# Interface mutations in a minibinder against a bacterial Aha1-like protein

The starting design is a helical minibinder of 76 residues, modelled against a bacterial Activator of Hsp90 ATPase homologue 1/2-like C-terminal domain-containing protein. It rests on the target mainly through its third and fourth helices.

Target sequence: MNMPSAFASLPGAAGELSITRTFDAPRELVFRLWTDAEHVRRWWGPPAHPAAVLEMDVRPGGAWRGCLHGVEDGRKLWQGGVFQEVKAPERLAFTFAWDEEGERGLETLVTIDFTEQDGKTHMRFRQTPFQSAAERDGHQDGWNGSFDRFVDYLARTAL

Starting design: MTRKERIYARFLEDVRAMAEIAGRPPEEVEREVTQGQYENIDRQHAAMPKGSPEYERLSRLYGRARAKVQRLRALE

Predicted starting complex, target first:
Amino acid sequence: MNMPSAFASLPGAAGELSITRTFDAPRELVFRLWTDAEHVRRWWGPPAHPAAVLEMDVRPGGAWRGCLHGVEDGRKLWQGGVFQEVKAPERLAFTFAWDEEGERGLETLVTIDFTEQDGKTHMRFRQTPFQSAAERDGHQDGWNGSFDRFVDYLARTAL
Amino acid sequence: MTRKERIYARFLEDVRAMAEIAGRPPEEVEREVTQGQYENIDRQHAAMPKGSPEYERLSRLYGRARAKVQRLRALE
Repeated sequence: MNMPSAFASLPGAAGELSITRTFDAPRELVFRLWTDAEHVRRWWGPPAHPAAVLEMDVRPGGAWRGCLHGVEDGRKLWQGGVFQEVKAPERLAFTFAWDEEGERGLETLVTIDFTEQDGKTHMRFRQTPFQSAAERDGHQDGWNGSFDRFVDYLARTAL
Repeated sequence: MTRKERIYARFLEDVRAMAEIAGRPPEEVEREVTQGQYENIDRQHAAMPKGSPEYERLSRLYGRARAKVQRLRALE
């Protein structure tokens, strides 16, 4: 039996966020639009909190950071981490934590796999570990908003 | 103040913010966060208007407070 006490002591039963999406584009294009800061800053963040700043050094060990800016309240929400894997065009992994008021939040790992079928890209986006459903669901809402913006951005870029 | 005391003071600030949002005693919230108990936090969060400022703040506050619990335990 594996070591269940460490995992059982975390509220991590809710612990993994998983989102799947299909994009109407080849994965080489999708990957480029996810790994070039000039592109990412145009779609990153949900509509209520789009990115005002996004900087990335896209290589293993490279840092990234962004600032989401609330359109209604002007609140600045800093976030960032470190790239762990960059394997074009099929895989990204990077750490993520909020960095609010100089206080770094719980660190998680984002892993993203891209596969291609019939000219379309299937993305599997995962993030772990979360300590509660509240944390996971808040992140899920934000990511889905960002991915909706990506779909719109991709449609414009493919033209 | 020692580093441990400074981290604990900031942890209590997070706890007080969560307790204010939840309308609950801070001591109860502190115990729950310290122990990794999230059932009340999840119930409160699920009852909030999705996307409201308090909904989004609560989803970030719990993780921030948990990170401080981990740091405090590492300093034992």

On binder helix 3, Y38, D42 and H45 meet target residues S132 to A134, where a loop enters a helix. Binder helix 4 crosses the target's hydrophobic L77, W98 and L106 and its acidic E100, E103, E135 and D141. Binder R10, on helix 1, and K50, in a loop, add salt bridges.

All structures here are computed, and every change in binding reflects a model's rating of the interface, with nothing measured. Each design is compared with the parent sequence, meaning the best one up to that point.

## 1. H45→L

With H45→L on helix 3, predicted binding is essentially unchanged, and the parent sequence stays. The histidine lies against target A134, while the leucine cannot be placed reliably. The tie suggests that the imidazole ring is not essential here.

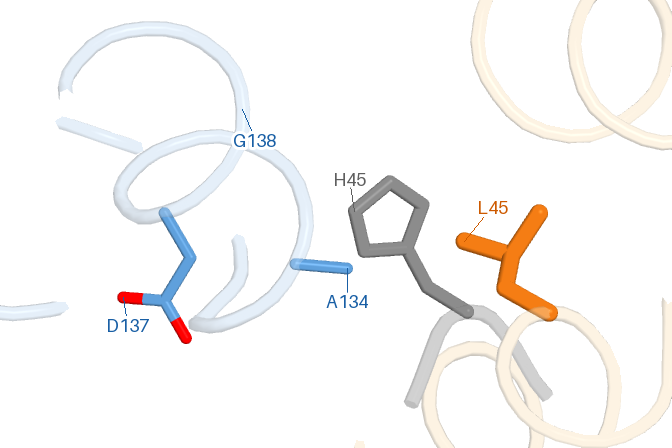
H45→L, with the old side chain in gray, the new one in orange and target A134, D137 and G138 in blue. These views use one predicted model apiece and draw its polar contacts as dashes; the text counts only contacts that most of the models share.

## 2. R60→V

R60→V on helix 4 lowers predicted affinity and is dropped. The arginine rests against target L77 and W98 and forms a salt bridge with E100, although it also sits near the target's positive R75. Valine's placement is uncertain, but it is short and uncharged, so the loss of reach and charge pairing probably outweighs any relief from repulsion.

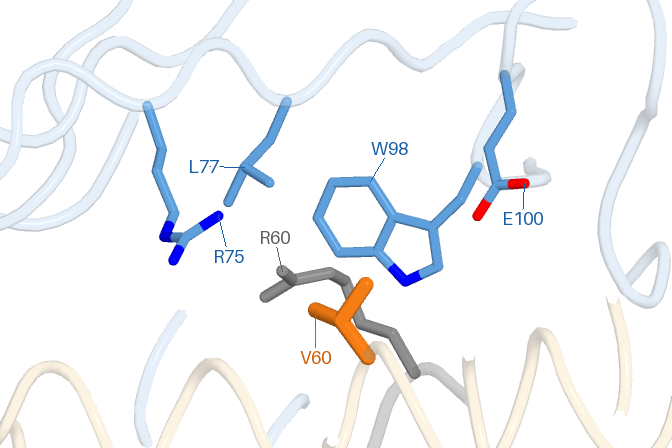
R60→V beside target R75, L77, W98 and E100.

## 3. Y38→L

The design with Y38→L on helix 3 scores below the parent sequence, so tyrosine stays. Its ring lies against S132 in a target loop. The model gives no dependable position for leucine, which may cover this loop less well than a broad, flat ring.

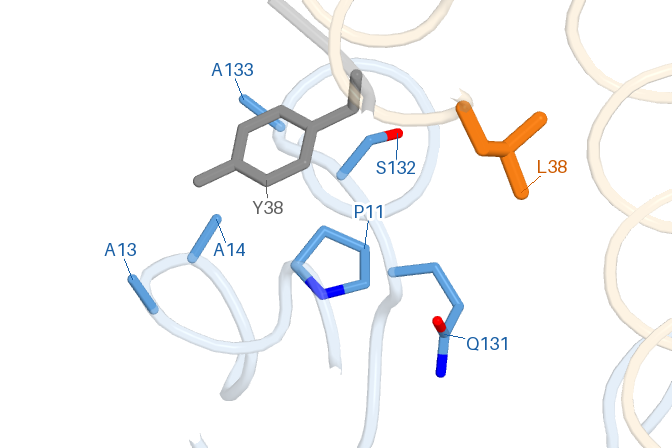
Y38→L, laid onto the parent's pose, near target Q131, S132 and A133.

## 4. D42→E

D42→E on helix 3 is disfavored by the calculation and is not kept. The aspartate hydrogen-bonds to the backbone of target A133 and A134, at the start of a helix, where free amide groups suit a carboxylate. Glutamate keeps the charge but is one carbon longer. Its geometry is unresolved, though the result suggests that length matters.

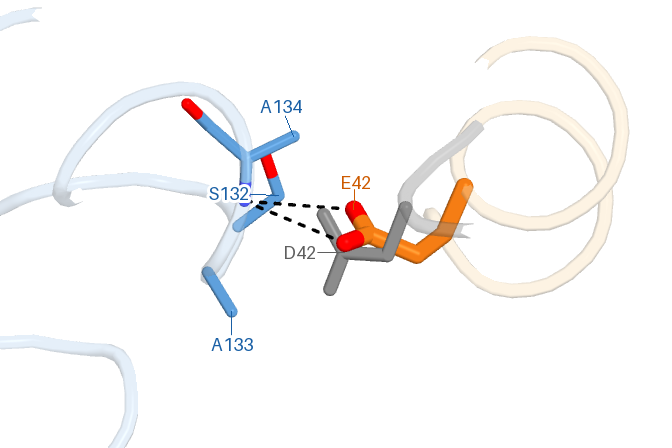
D42→E with target S132, A133 and A134.

## 5. D42→V

Predicted binding is reduced by D42→V, and aspartate is retained. Valine, which has no reliable modelled position, lacks the side-chain oxygens that bond to the backbone of target A133 and A134. Together, the two replacements point to a need for a hydrogen-bond acceptor on a short side chain.

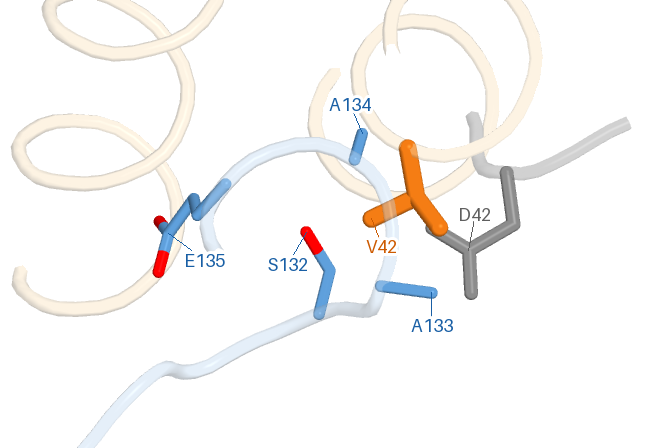
D42→V, superimposed on the parent's pose, beside target S132 to E135.

## 6. Y55→R

Predicted affinity increases with Y55→R on helix 4, and this design becomes the parent sequence. The tyrosine's hydrogen bond to target D141 gives way to a salt bridge, while binder K50 loses its own bridge to that residue. Binder S59 and R73 also gain contacts with target A134 and F7, respectively. An arginine anchored on a helix may be a steadier partner for D141 than a lysine on a loop.

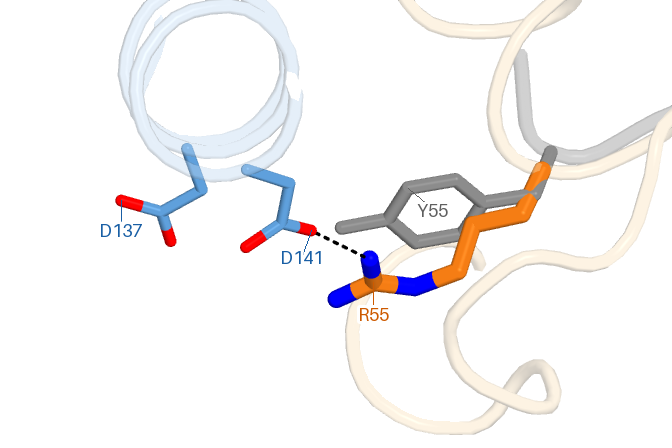
Y55→R with target D137 and D141.

## 7. H45→R

H45→R scores far below the new parent sequence and is discarded. The histidine touches target A134, and no trustworthy arrangement emerges for arginine. Leucine is tolerated here in the starting design, so arginine's length or charge may be the difficulty, although the two are tested on different parents. An acidic target surface does not appear to reward positive charge everywhere.

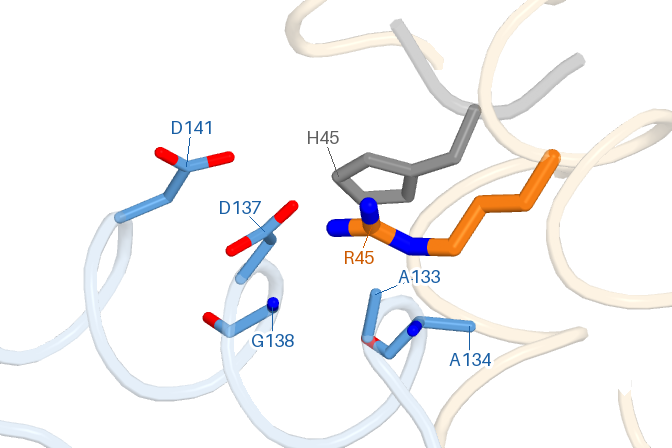
H45→R near target A134, D137 and D141.

## 8. Y38→L with R55 present

Y38→L, now made in the parent sequence carrying R55, sharply reduces predicted binding and is again left out. Tyrosine still lies against target S132, and leucine's position remains uncertain. A loss in both backgrounds strengthens the inference that tyrosine's size or shape suits this loop.

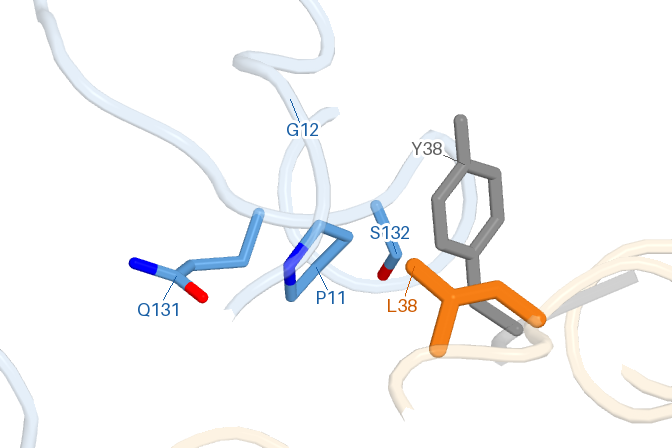
Y38→L among target P11, G12, Q131 and S132.

## 9. E5→M

Predicted affinity is lower with E5→M on helix 1, so glutamate stays. Neither side chain makes lasting contact with the target. Elsewhere, binder R73 loses its contact with target F7, but the contacts do not explain how the mutation leads to the decrease.

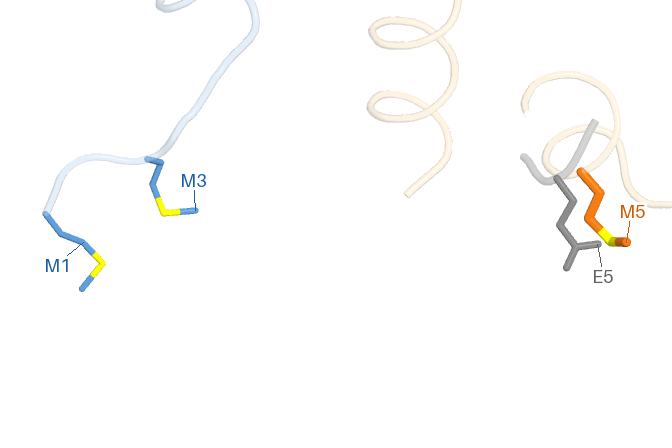
E5→M with target M1 and M3.

## 10. R66→N

R66→N on helix 4 scores about level with the parent sequence and is not adopted. In this parent the arginine leans on target L106, whereas asparagine leans on Q131. Binder Y38 also reaches Q131, and binder T34 forms a backbone hydrogen bond with target A8. Binder S59 trades its packing against target A134 for a hydrogen bond to that residue's backbone. Added contacts therefore need not raise predicted affinity.

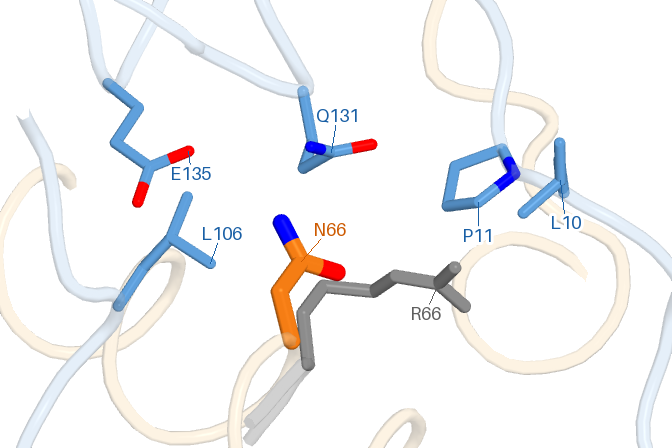
R66→N near target L106, Q131 and E135.

## 11. R57→K

R57→K on helix 4 leaves predicted binding about the same, and arginine remains. The arginine sits close to target R75, a like charge, while lysine has no persistent target contact. Binder Y38 gains a contact with target Q131. The repulsion is probably mild, perhaps because such flexible side chains can move apart.

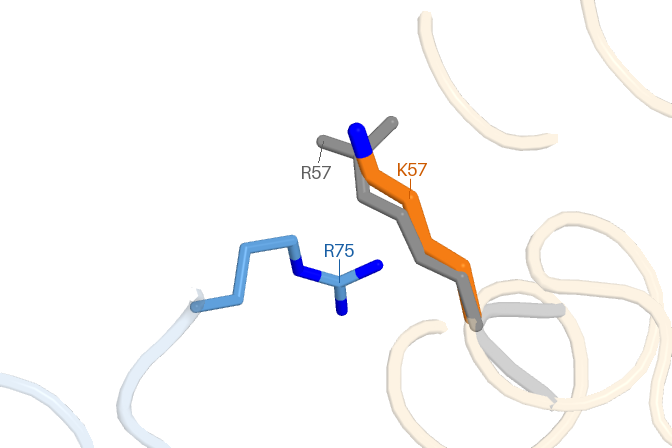
R57→K with target R75.

## 12. G63→D

The calculation disfavors G63→D on helix 4, and glycine is kept. The glycine backbone hydrogen-bonds to target E135, so the two chains approach closely here. Aspartate cannot be positioned with confidence, but it would plausibly crowd this spot and bring a negative charge beside the target's glutamate.

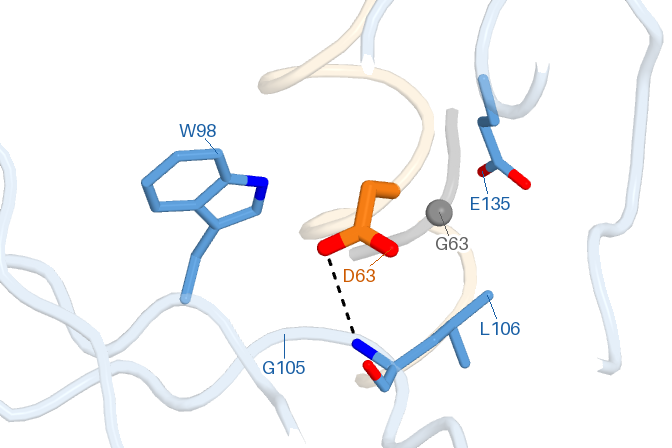
G63→D among target W98, G105, L106 and E135.

## 13. R10→P

With R10→P on helix 1, predicted affinity decreases, and the parent sequence stands. The arginine lies along target E103 and forms a salt bridge with it. Proline, whose placement is unclear, cannot make that bridge and tends to disrupt helices. Either effect could account for the loss.

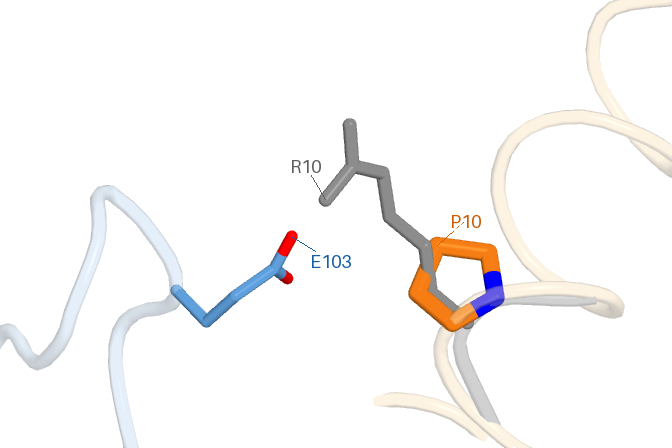
R10→P, laid onto the parent's pose, with target E103.

## 14. Y62→R

Predicted affinity is far lower with Y62→R on helix 4, and the mutation is rejected. The tyrosine covers target S132 and E135. Arginine could in principle pair with E135, but the model settles on no clear arrangement. One reading is that this position is too enclosed for a long, charged side chain that must shed its water.

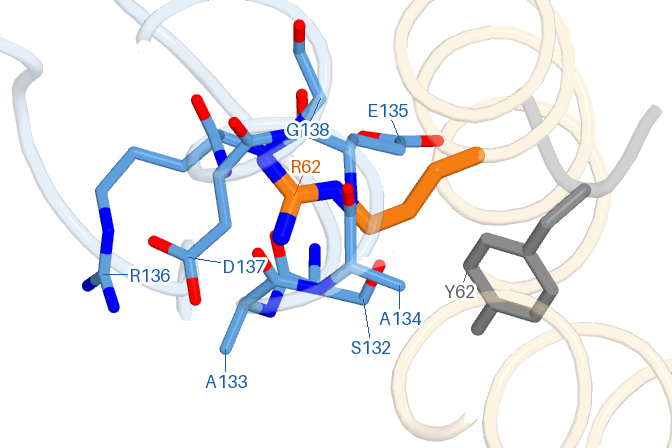
Y62→R, superimposed on the parent's pose, beside target S132 to G138.

## 15. E56→F

E56→F on helix 4 improves predicted binding and joins R55 in the parent sequence. The glutamate only grazes target H49, whereas phenylalanine settles against H49, L77 and W98. Binder R60 is also no longer close to target R75. The gain probably comes from matching a largely hydrophobic, aromatic patch with a nonpolar ring in place of a carboxylate.

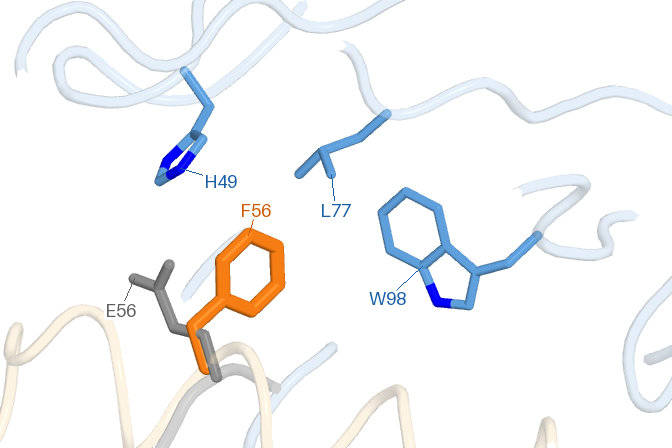
E56→F with target H49, L77 and W98.

## 16. Y62→L

The design with Y62→L scores far above the parent sequence, and the mutation is kept. Tyrosine touches target S132 and E135, while leucine touches only E135. Helix 3, however, engages more fully: binder Y38 reaches target Q131, binder D42 hydrogen-bonds to target S132, and binder H45 meets target D137. On helix 4, F56 loses contact with target W98, and R60 with target L77.

The smaller side chain may let helix 3 seat more closely. Given the large loss with arginine, position 62 appears to suit a compact, nonpolar residue.

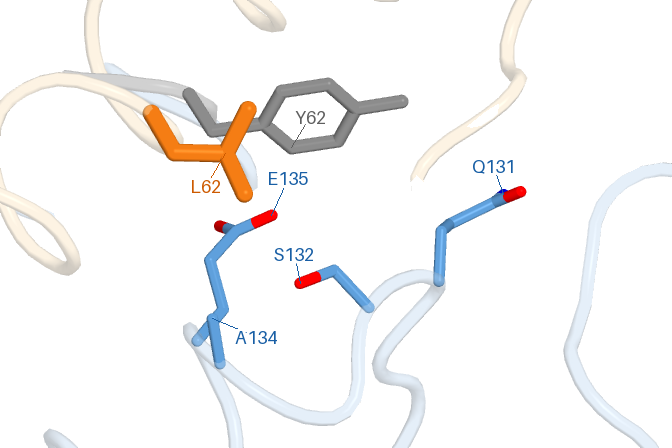
Y62→L near target Q131, S132, A134 and E135.

## The best design

Design 16, which carries Y55→R, E56→F and Y62→L, ranks highest. Its predicted affinity is far above that of the starting design, and its interface is modelled with confidence.

Final sequence: MTRKERIYARFLEDVRAMAEIAGRPPEEVEREVTQGQYENIDRQHAAMPKGSPERFRLSRLLGRARAKVQRLRALE

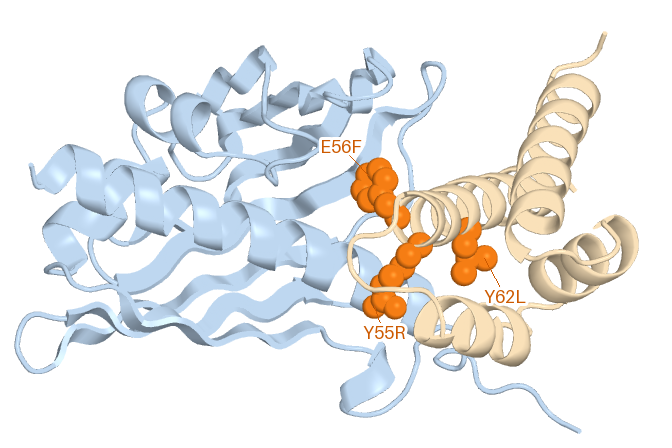
The final complex, with the target in pale blue, the binder in pale orange and the side chains of binder R55, F56 and L62 as orange spheres.

## What the target wants from a binder

On binder helix 4, the predictions favor arginine at 55 to pair with target D141, an aromatic ring at 56 against target H49 and L77, and a compact hydrophobic side chain at 62 against target E135. They also favor keeping the long, basic R60 for target W98 and E100, and glycine over aspartate at 63. In the final model, binder R64, R66 and K68 add salt bridges to target glutamates, though R66 appears replaceable in an earlier parent and the other two are untested.

On binder helix 3, the predictions favor tyrosine at 38 against target Q131 and S132, and the short carboxylate of D42 at the backbone of target A133 and A134.

They disfavor arginine at binder positions 45 and 62 strongly, despite the acidic residues nearby, and also disfavor proline at 10 and, for unclear reasons, methionine at 5. Overall, the calculation favors positive charge where it has a well-placed acidic partner, together with nonpolar side chains sized to the surface they cover.